Client: The target is the methionine ABC transporter ATP-binding protein from Streptomyces.

Target sequence: MLPSRARTGEVLARFRASRERLAAAPGDGTARSAMDDDAYTLCVLMGRSTVHEAVMAAELHLAGPD

Starting nanobody: QVQLQESGGGLVQAGGSLRLSCAASGNISSIRLTGWYRQAPGKERELVASINRSGVTDYADSVKGRFTISRDNAKNTVYLQMNSLKPEDTAVYYCAAALRLRSGVSIRSERAYDYWGQGTQVTVSS

Predicted complex (target, then binder):
Amino acid sequence: MLPSRARTGEVLARFRASRERLAAAPGDGTARSAMDDDAYTLCVLMGRSTVHEAVMAAELHLAGPD
Amino acid sequence: QVQLQESGGGLVQAGGSLRLSCAASGNISSIRLTGWYRQAPGKERELVASINRSGVTDYADSVKGRFTISRDNAKNTVYLQMNSLKPEDTAVYYCAAALRLRSGVSIRSERAYDYWGQGTQVTVSS
């Protein structure tokens, strides 16, 4: 079963936003915590064991045919 | 430094229930992921369930539908509710905490976790 594109998109967008905030302010503990939360969620949602693989799988899922 | 204290283990008959507790102290604001692992005699330690700060959960296939992981942020405690227990669930159960998610390390691997409790025995008799 594939996860919904809407949920996948929401989690990925939050992950990317937090990553951007952290890049601009590396000491932002709130952004780091949010990024880690969404990274774990992507792993669970995409059925992948590492953050890198989960992000890639989410991107492919969103880019695939409707 | 994070300290983890498990409680709630014991002897229970098949079909019964137990609730394990993992109380965290120390630098608890840094915990990103809390998990329960178990190790039966002669077997490798395996992930049972994990939960992140937002409450998103992951379960081993062997416990889905029977076990529920949850957290109480006010008490800094993570619970494992174990229902419909089977003799195969007999093991030492360990609580573990990860202070960050490391790129390239599996979220299901023991290596993802930085701190471990001492374990609590769960014995399910037939």
């Amino acid at each position: 079963m594939l996860p919904s594109r809407a949920r996948t998109g929401e989690v990925l967008a939050r992950f990317r936003a937090s990553r951007e905030r952290l890049a601009a302010a590396p000491g932002d503990g709130t952004a780091r915590s949010a990024m880690d939360d969404d990274a774990y969620t992507l792993c669970v949602l995409m059925g992948r064991s590492t953050v890198h693989e989960a992000v890639m799988a989410a991107e492919l899922h969103l880019a695939g045919p409707d | 430094q994070v300290q983890l204290q498990e409680s709630g283990g014991g002897l229970v008959q098949a079909g019964g229930s137990l609730r394990l507790s993992c109380a965290a102290s120390g630098n608890i604001s840094s915990i990103r992921l809390t998990g329960w692992y178990r190790q039966a005699p002669g077997k490798e330690r395996e992930l049972v369930a994990s939960i992140n700060r937002s409450g998103v959960t992951d379960y081993a296939d062997s416990v889905k539908g029977r076990f529920t992981i949850s957290r109480d942020n006010a008490k800094n405690t993570v619970y494992l509710q174990m229902n419909s227990l089977k003799p195969e669930d007999t093991a030492v159960y360990y609580c573990a905490a990860a202070l960050r998610l490391r790129s390239g390390v599996s979220i299901r691997s023991e290596r993802a976790y930085d701190y471990w409790g001492q374990g609590t025995q769960v014995t399910v008799s037939s």

Consultant: Every structure and binding outcome here comes from computation, not measurement.

Client: Numbering each chain sequentially, what does S106D in the binder's CDR3 do?

Consultant: Predicted affinity is essentially unchanged, so the starting design remains the incumbent. Ser106 grazes target Ser49 and Thr50. Aspartate rests more fully against Ser49, but binder Leu101 loses contact with target Val51, and the added charge finds no partner.

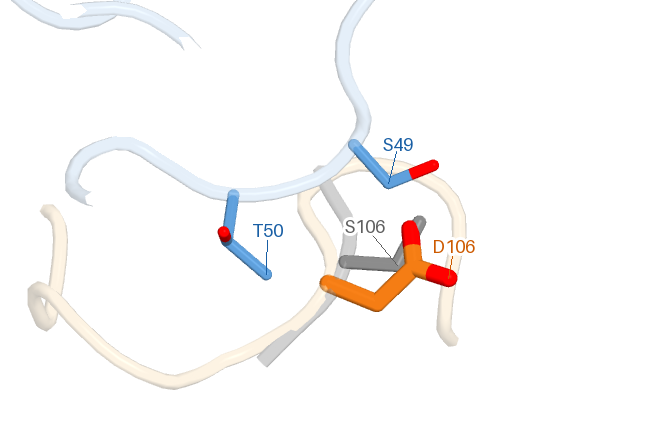
S106D beside target Ser49 and Thr50, with the old side chain gray, the new one orange and target residues blue. In every panel, a dashed line is a polar contact in that particular model; only those that persist from model to model count as bonds in the text.

Client: And R53S, in CDR2?

Consultant: Predicted affinity increases, and this candidate becomes the incumbent. Arg53 hydrogen-bonds to target Ser33, whereas serine only brushes target Asp37. Binder Arg32 takes over the Ser33 bond and moves its salt bridge from target Asp36 to Asp37, while binder Ser54 loses its bond to Asp37. Removing one of two nearby arginines may relieve crowding or repulsion.

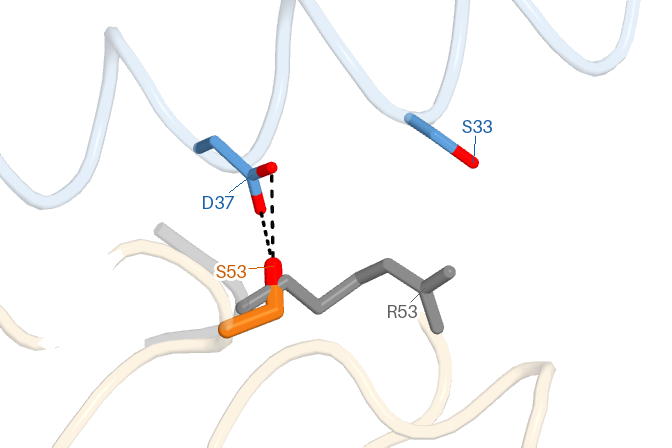
R53S with target Ser33 and Asp37.

Client: What about N52D in CDR2, with L101V and S106L in CDR3?

Consultant: The calculation strongly disfavors them, yielding no reliable binding arrangement. In the incumbent, Asn52 hydrogen-bonds to the backbone of target Asp37, Leu101 lies against target Asp36, Ala39 and Tyr40, and Ser106 meets target Ser49. An aspartate near that acidic stretch may be repelled, and valine may fall short, but the effects cannot be separated.

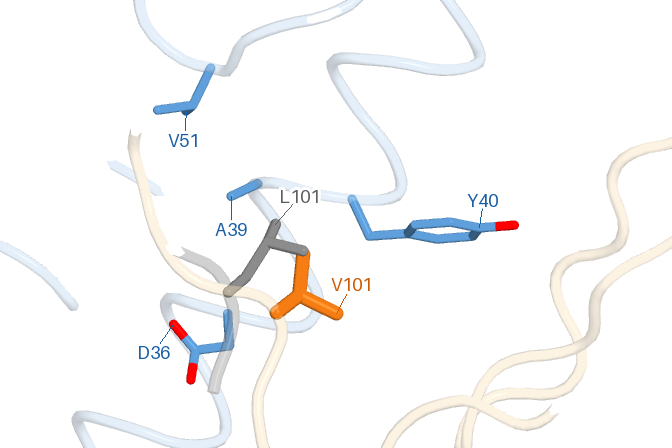
L101V with target Asp36, Ala39, Tyr40 and Val51.

Client: How do S53K, V56Y and L101Y fare?

Consultant: They are predicted to be severely damaging, and no credible complex emerges. Binder Val56, in CDR2, normally fits against target Tyr40, Thr41 and Val44, and Leu101 also leans on Tyr40. Two bulky rings may overcrowd this helix face, though the lysine could contribute too.

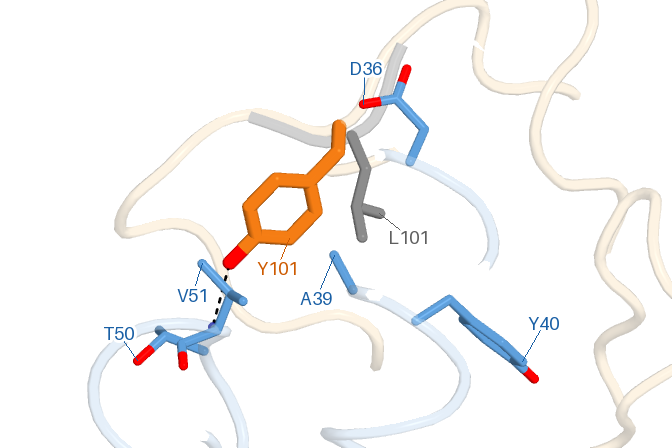
L101Y with target Asp36, Ala39, Tyr40, Thr50 and Val51.

Client: Suppose the swaps are L33I in CDR1, N52S and S103A.

Consultant: Predicted affinity decreases. Binder positions 33 and 52 still touch target Tyr40, but serine lacks asparagine's bond to the target Asp37 backbone, perhaps because it is shorter. Ala103 gives up light CDR3 contacts with target Thr50, Val51 and His52, and binder Asp58 loses its backbone bond to Tyr40. No single swap can be blamed.

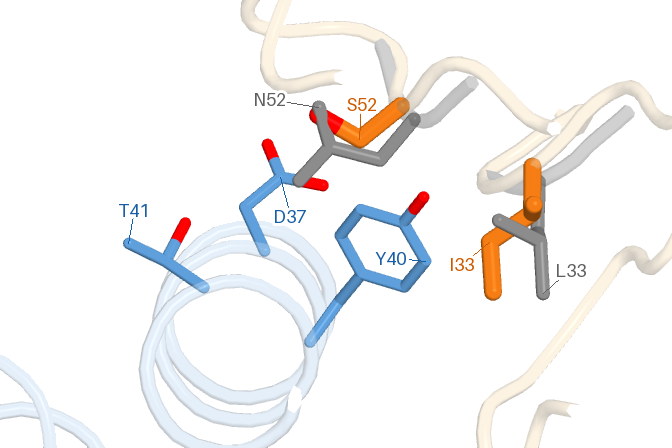
N52S and L33I with target Asp37, Tyr40 and Thr41.

Client: What happens with N52R, S106Q and I107Y?

Consultant: Predicted affinity falls sharply, and the binder has no dependable placement. The incumbent's Ile107 nestles against target Tyr40, Cys43 and Ser49, with a backbone-to-backbone hydrogen bond to Ser49. All three replacements are larger, so crowding there or at binder position 52 is plausible.

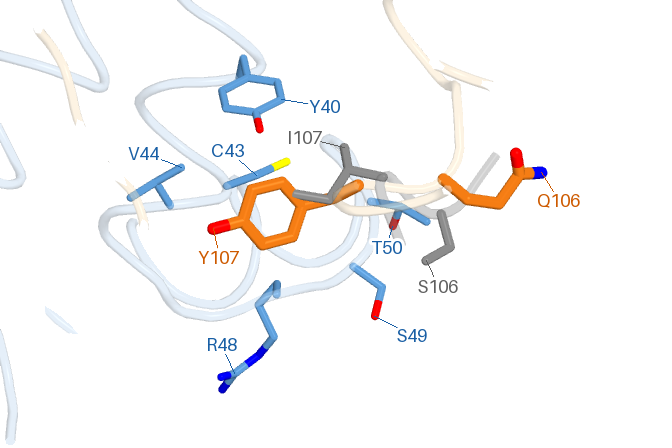
I107Y and S106Q with target Tyr40, Cys43, Val44, Arg48, Ser49 and Thr50.

Client: And L33F, R100E and L101K?

Consultant: This candidate is heavily disfavored by the calculation, with no trustworthy structure to inspect. Phenylalanine adds bulk beside target Tyr40, glutamate puts negative charge where binder Arg100 skims target Asp36, and lysine brings charge into Leu101's largely nonpolar seat. Any of these could hurt.

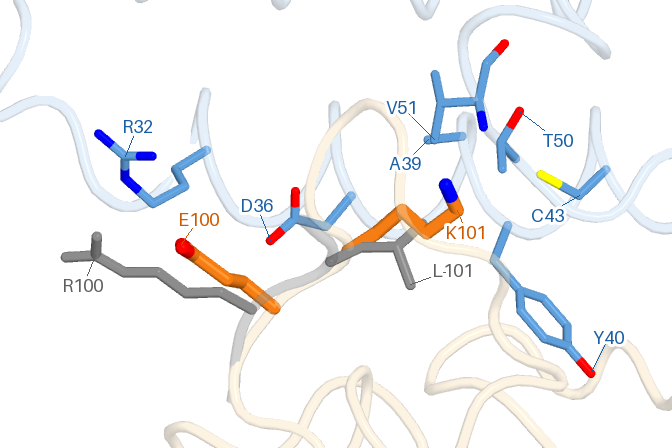
L101K and R100E laid onto the earlier design's pose, with target Arg32, Asp36, Ala39, Tyr40, Cys43, Thr50 and Val51.

Client: What does I107P do alone?

Consultant: It is predicted to be very damaging, leaving no convincing bound arrangement. Proline has no backbone amide hydrogen and restricts the loop's shape. It probably disrupts Ile107's backbone pairing with target Ser49, along with its side-chain fit against target Tyr40 and Cys43.

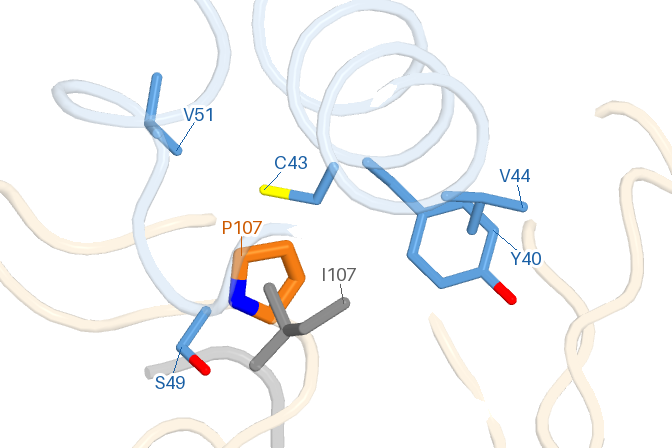
I107P with target Tyr40, Cys43, Val44, Ser49 and Val51.

Client: And L101K by itself?

Consultant: Predicted affinity decreases. Lysine still touches target Asp36 and Ala39 and reaches Val51, but loses leucine's contact with Tyr40 and its backbone bond to Asp36. Binder Arg32 also loses its bond to target Ser33 and its packing against Asp36. Despite the acid nearby, this site seems to prefer a hydrophobic side chain.

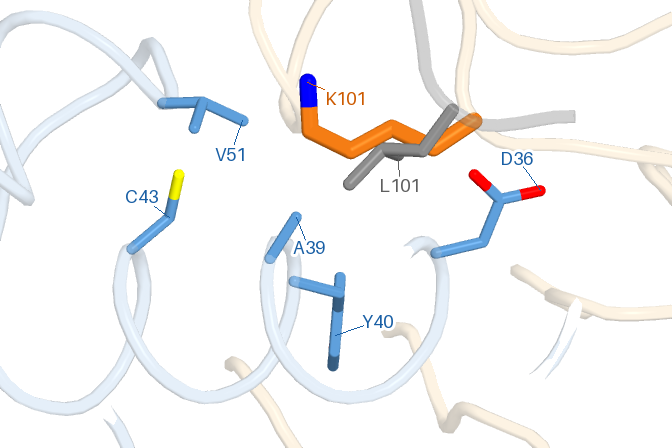
L101K with target Asp36, Ala39, Tyr40, Cys43 and Val51.

Client: How about S50V and V56M in CDR2, plus V105Q in CDR3?

Consultant: The calculation disfavors them by a wide margin and cannot place the binder reliably. Ser50 hydrogen-bonds to target Tyr40 through both backbone and side chain, and valine lacks the hydroxyl. That is one suspect, and the longer methionine is another. Binder Val105 has only glancing contact with target Ser49 and Thr50, but its swap cannot be cleared.

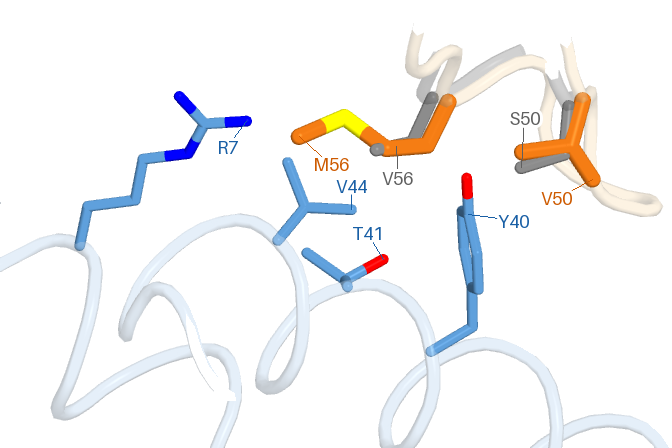
V56M and S50V with target Arg7, Tyr40, Thr41 and Val44.

Client: What about R32L in the binder's CDR1?

Consultant: Predicted affinity drops steeply. Leucine keeps contact with target Asp36 but cannot reproduce arginine's hydrogen bond to Ser33 or its salt bridge to Asp37. The binder shifts, losing the backbone bonds from its Ser50 and Asp58 to target Tyr40, and the bond from its Asn52 to Asp37. The arginine thus appears to hold the neighboring CDR2 in position as well.

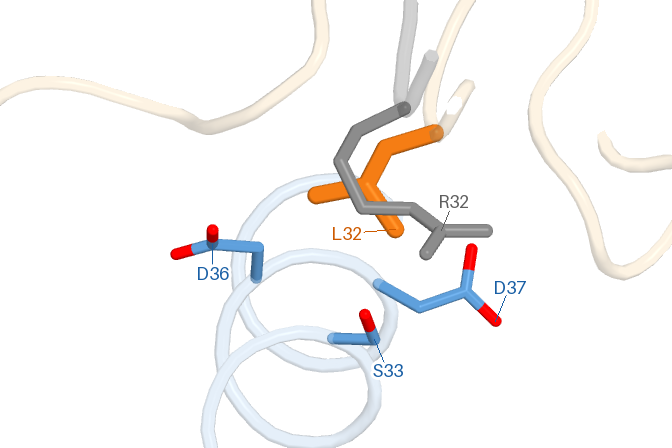
R32L with target Ser33, Asp36 and Asp37.

Client: What comes of S53N?

Consultant: It is predicted to be tolerated, without displacing the incumbent. Asn53 makes a backbone hydrogen bond to target Asp37, and binder Ser54 regains its bond there. Meanwhile binder Arg32 returns its salt bridge to target Asp36 and loses the Ser33 bond. These polar networks look roughly interchangeable.

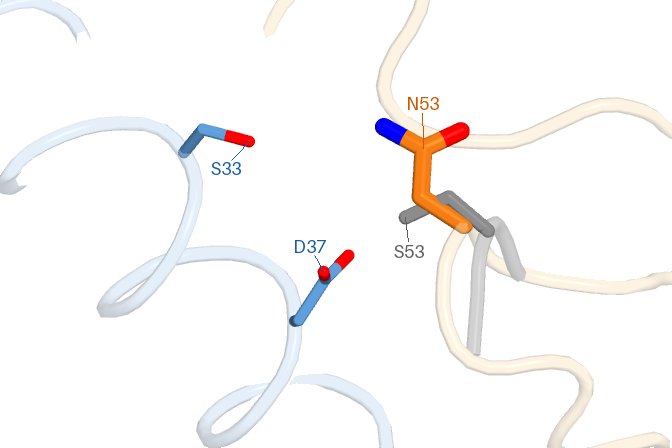
S53N with target Ser33 and Asp37.

Client: And S50Y?

Consultant: The swap is predicted to be highly damaging, and no well-defined complex results. Serine's small side chain lets both its hydroxyl and its backbone bond to target Tyr40. A tyrosine ring probably cannot fit so close, and its hydroxyl would sit too far out to substitute.

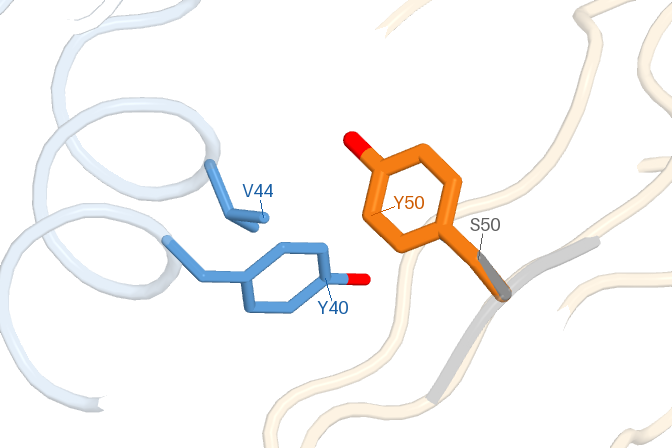
S50Y laid onto the earlier design's pose, with target Tyr40 and Val44.

Client: How does L33I fare on its own?

Consultant: It is favored by the calculation and joins R53S in the incumbent. Leucine and isoleucine both rest against target Tyr40, so the contacts do not explain the gain. The result suggests that the earlier loss with L33I, N52S and S103A comes from the other swaps or from the combination.

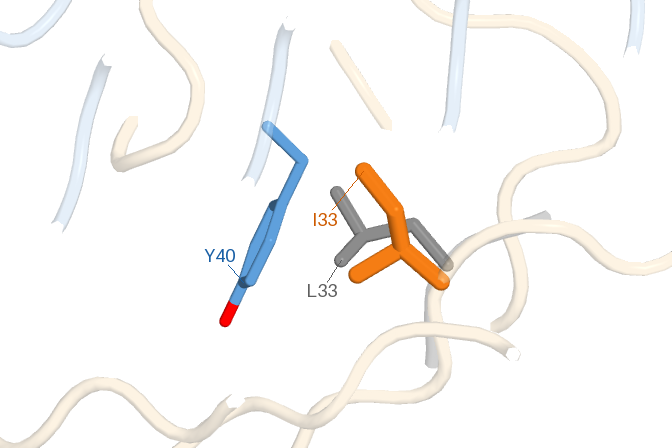
L33I with target Tyr40.

Client: What about S54N in CDR2, with G104K and A112L in CDR3?

Consultant: Together they are predicted to be advantageous, and all three carry forward. Asn54 lightly touches target Asp38 as well as Asp37. Lys104 skims target Thr50 and His52, where glycine has no lasting contact, and position 112 stays off the target. Binder Ser103 gains backbone-to-backbone hydrogen bonds with target Val51 and His52, while binder Asp58 loses contact with target Val44. A better-seated CDR3 may explain the gain, but no individual swap can take credit.

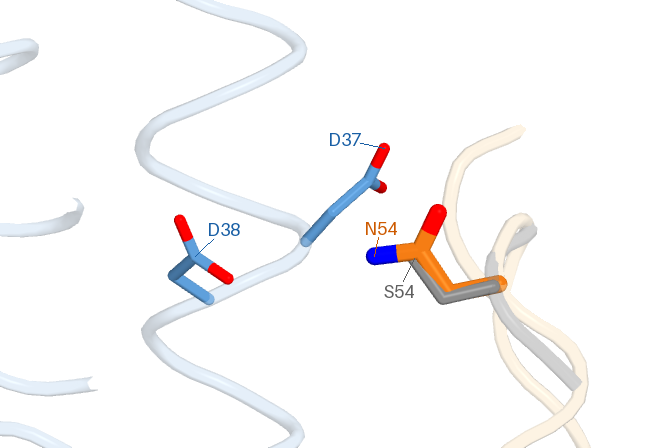
S54N with target Asp37 and Asp38.

Client: And S50Y, N54K and L101K together?

Consultant: Predicted affinity decreases greatly, with no believable docking arrangement. S50Y and L101K are each disfavored alone, and both alter residues that engage target Tyr40, which probably accounts for the result. It says little about lysine at binder position 54.

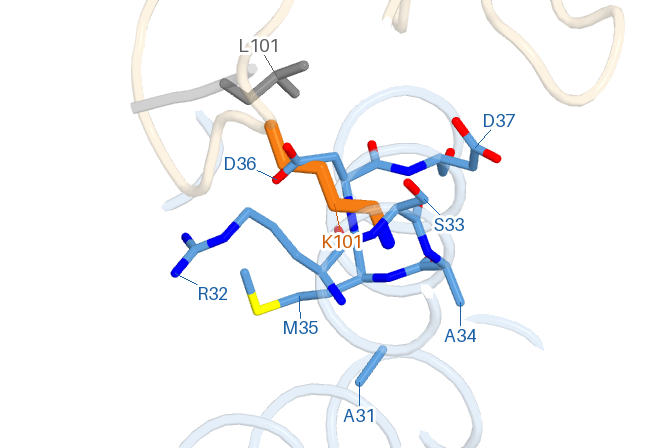
L101K laid onto the earlier design's pose, with the target stretch from Ala31 to Asp37.

Client: What does T57G in CDR2 do?

Consultant: Predicted affinity holds about level, and the incumbent keeps threonine. Either residue only grazes target Tyr40 and Val44, so this side chain seems to contribute little. Binder Asp58 regains contact with Val44, to no evident benefit.

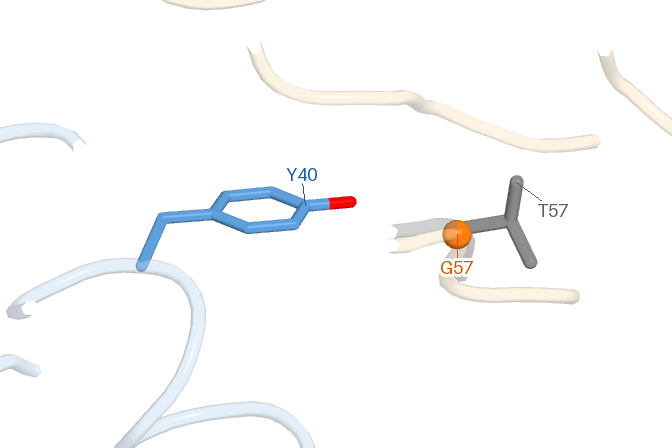
T57G with target Tyr40.

Client: How about V56A, L99F and L101D?

Consultant: The calculation strongly disfavors this candidate. Ala56 retains target Tyr40 and Thr41 but no longer reaches Val44. Phe99 loses a faint contact with target Asp36, and Asp101 keeps only Asp36, setting acid against acid while giving up Ala39, Tyr40 and Val51. Hydrogen bonds from binder Arg32 to target Ser33 and from binder Asp58 to Tyr40 also disappear. Lost hydrophobic contact and repulsion likely combine.

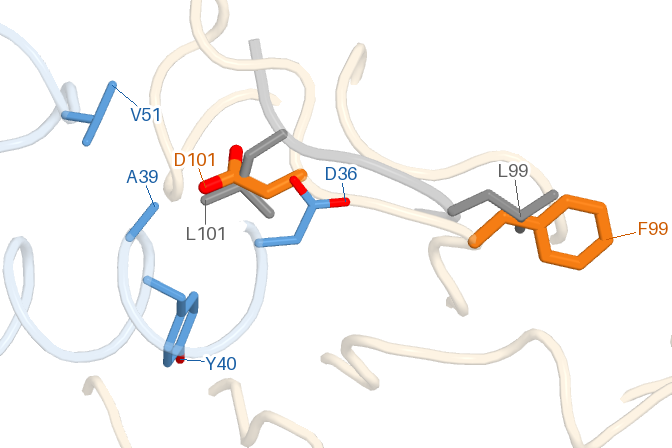
L101D and L99F with target Asp36, Ala39, Tyr40 and Val51.

Client: And S53T?

Consultant: It is predicted to be tolerated, with no real gain, so serine stays. Threonine turns a marginal contact with target Asp37 into a hydrogen bond, but binder Arg32 stops resting against target Asp36. The two changes may offset each other.

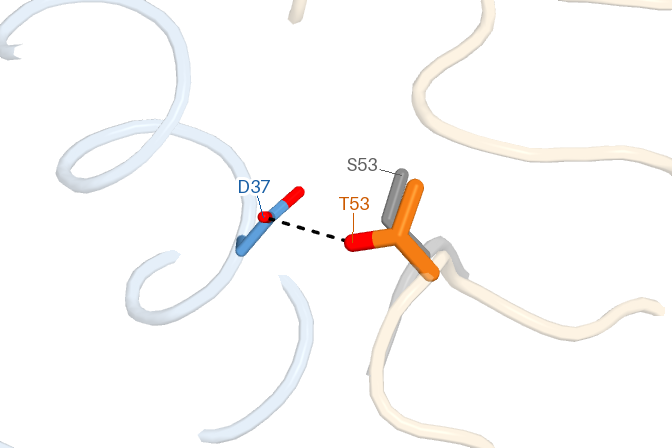
S53T with target Asp37.

Client: Which design is best overall, and what does this target want from a binder?

Consultant: The incumbent carrying L33I, R53S, S54N, G104K and A112L is best, with predicted affinity far above the start.

Final sequence: QVQLQESGGGLVQAGGSLRLSCAASGNISSIRITGWYRQAPGKERELVASINSNGVTDYADSVKGRFTISRDNAKNTVYLQMNSLKPEDTAVYYCAAALRLRSKVSIRSERLYDYWGQGTQVTVSS

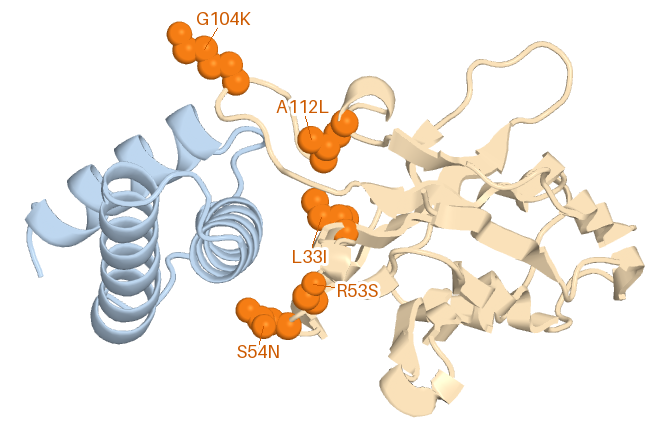
The whole final complex, with the target pale blue, the binder pale orange and side chains that differ from the start as orange spheres.

Consultant: The predictions favor a binder that surrounds target Tyr40. Aliphatic Ile33, Val56, Leu101 and Ile107 supply the hydrophobic fit, while small, polar Ser50 and the Asp58 backbone supply hydrogen bonds. Binder Asn52 touches the same tyrosine and bonds to target Thr41 and the Asp37 backbone.

Beside target Asp36 and Asp37, they favor a positively charged arginine at binder position 32 and a compact, neutral polar residue at 53, where serine, asparagine and threonine perform alike. In the favored CDR3, the backbone pairs with the target's, Ile107 with target Ser49 and Ser103 with target Val51 and His52.

The clearest things to avoid, from single swaps, are leucine at binder position 32, a bulky ring at 50, lysine at 101 and proline at 107. Replacing Asn52 or Val56 also looks risky, though that evidence comes only from combined swaps.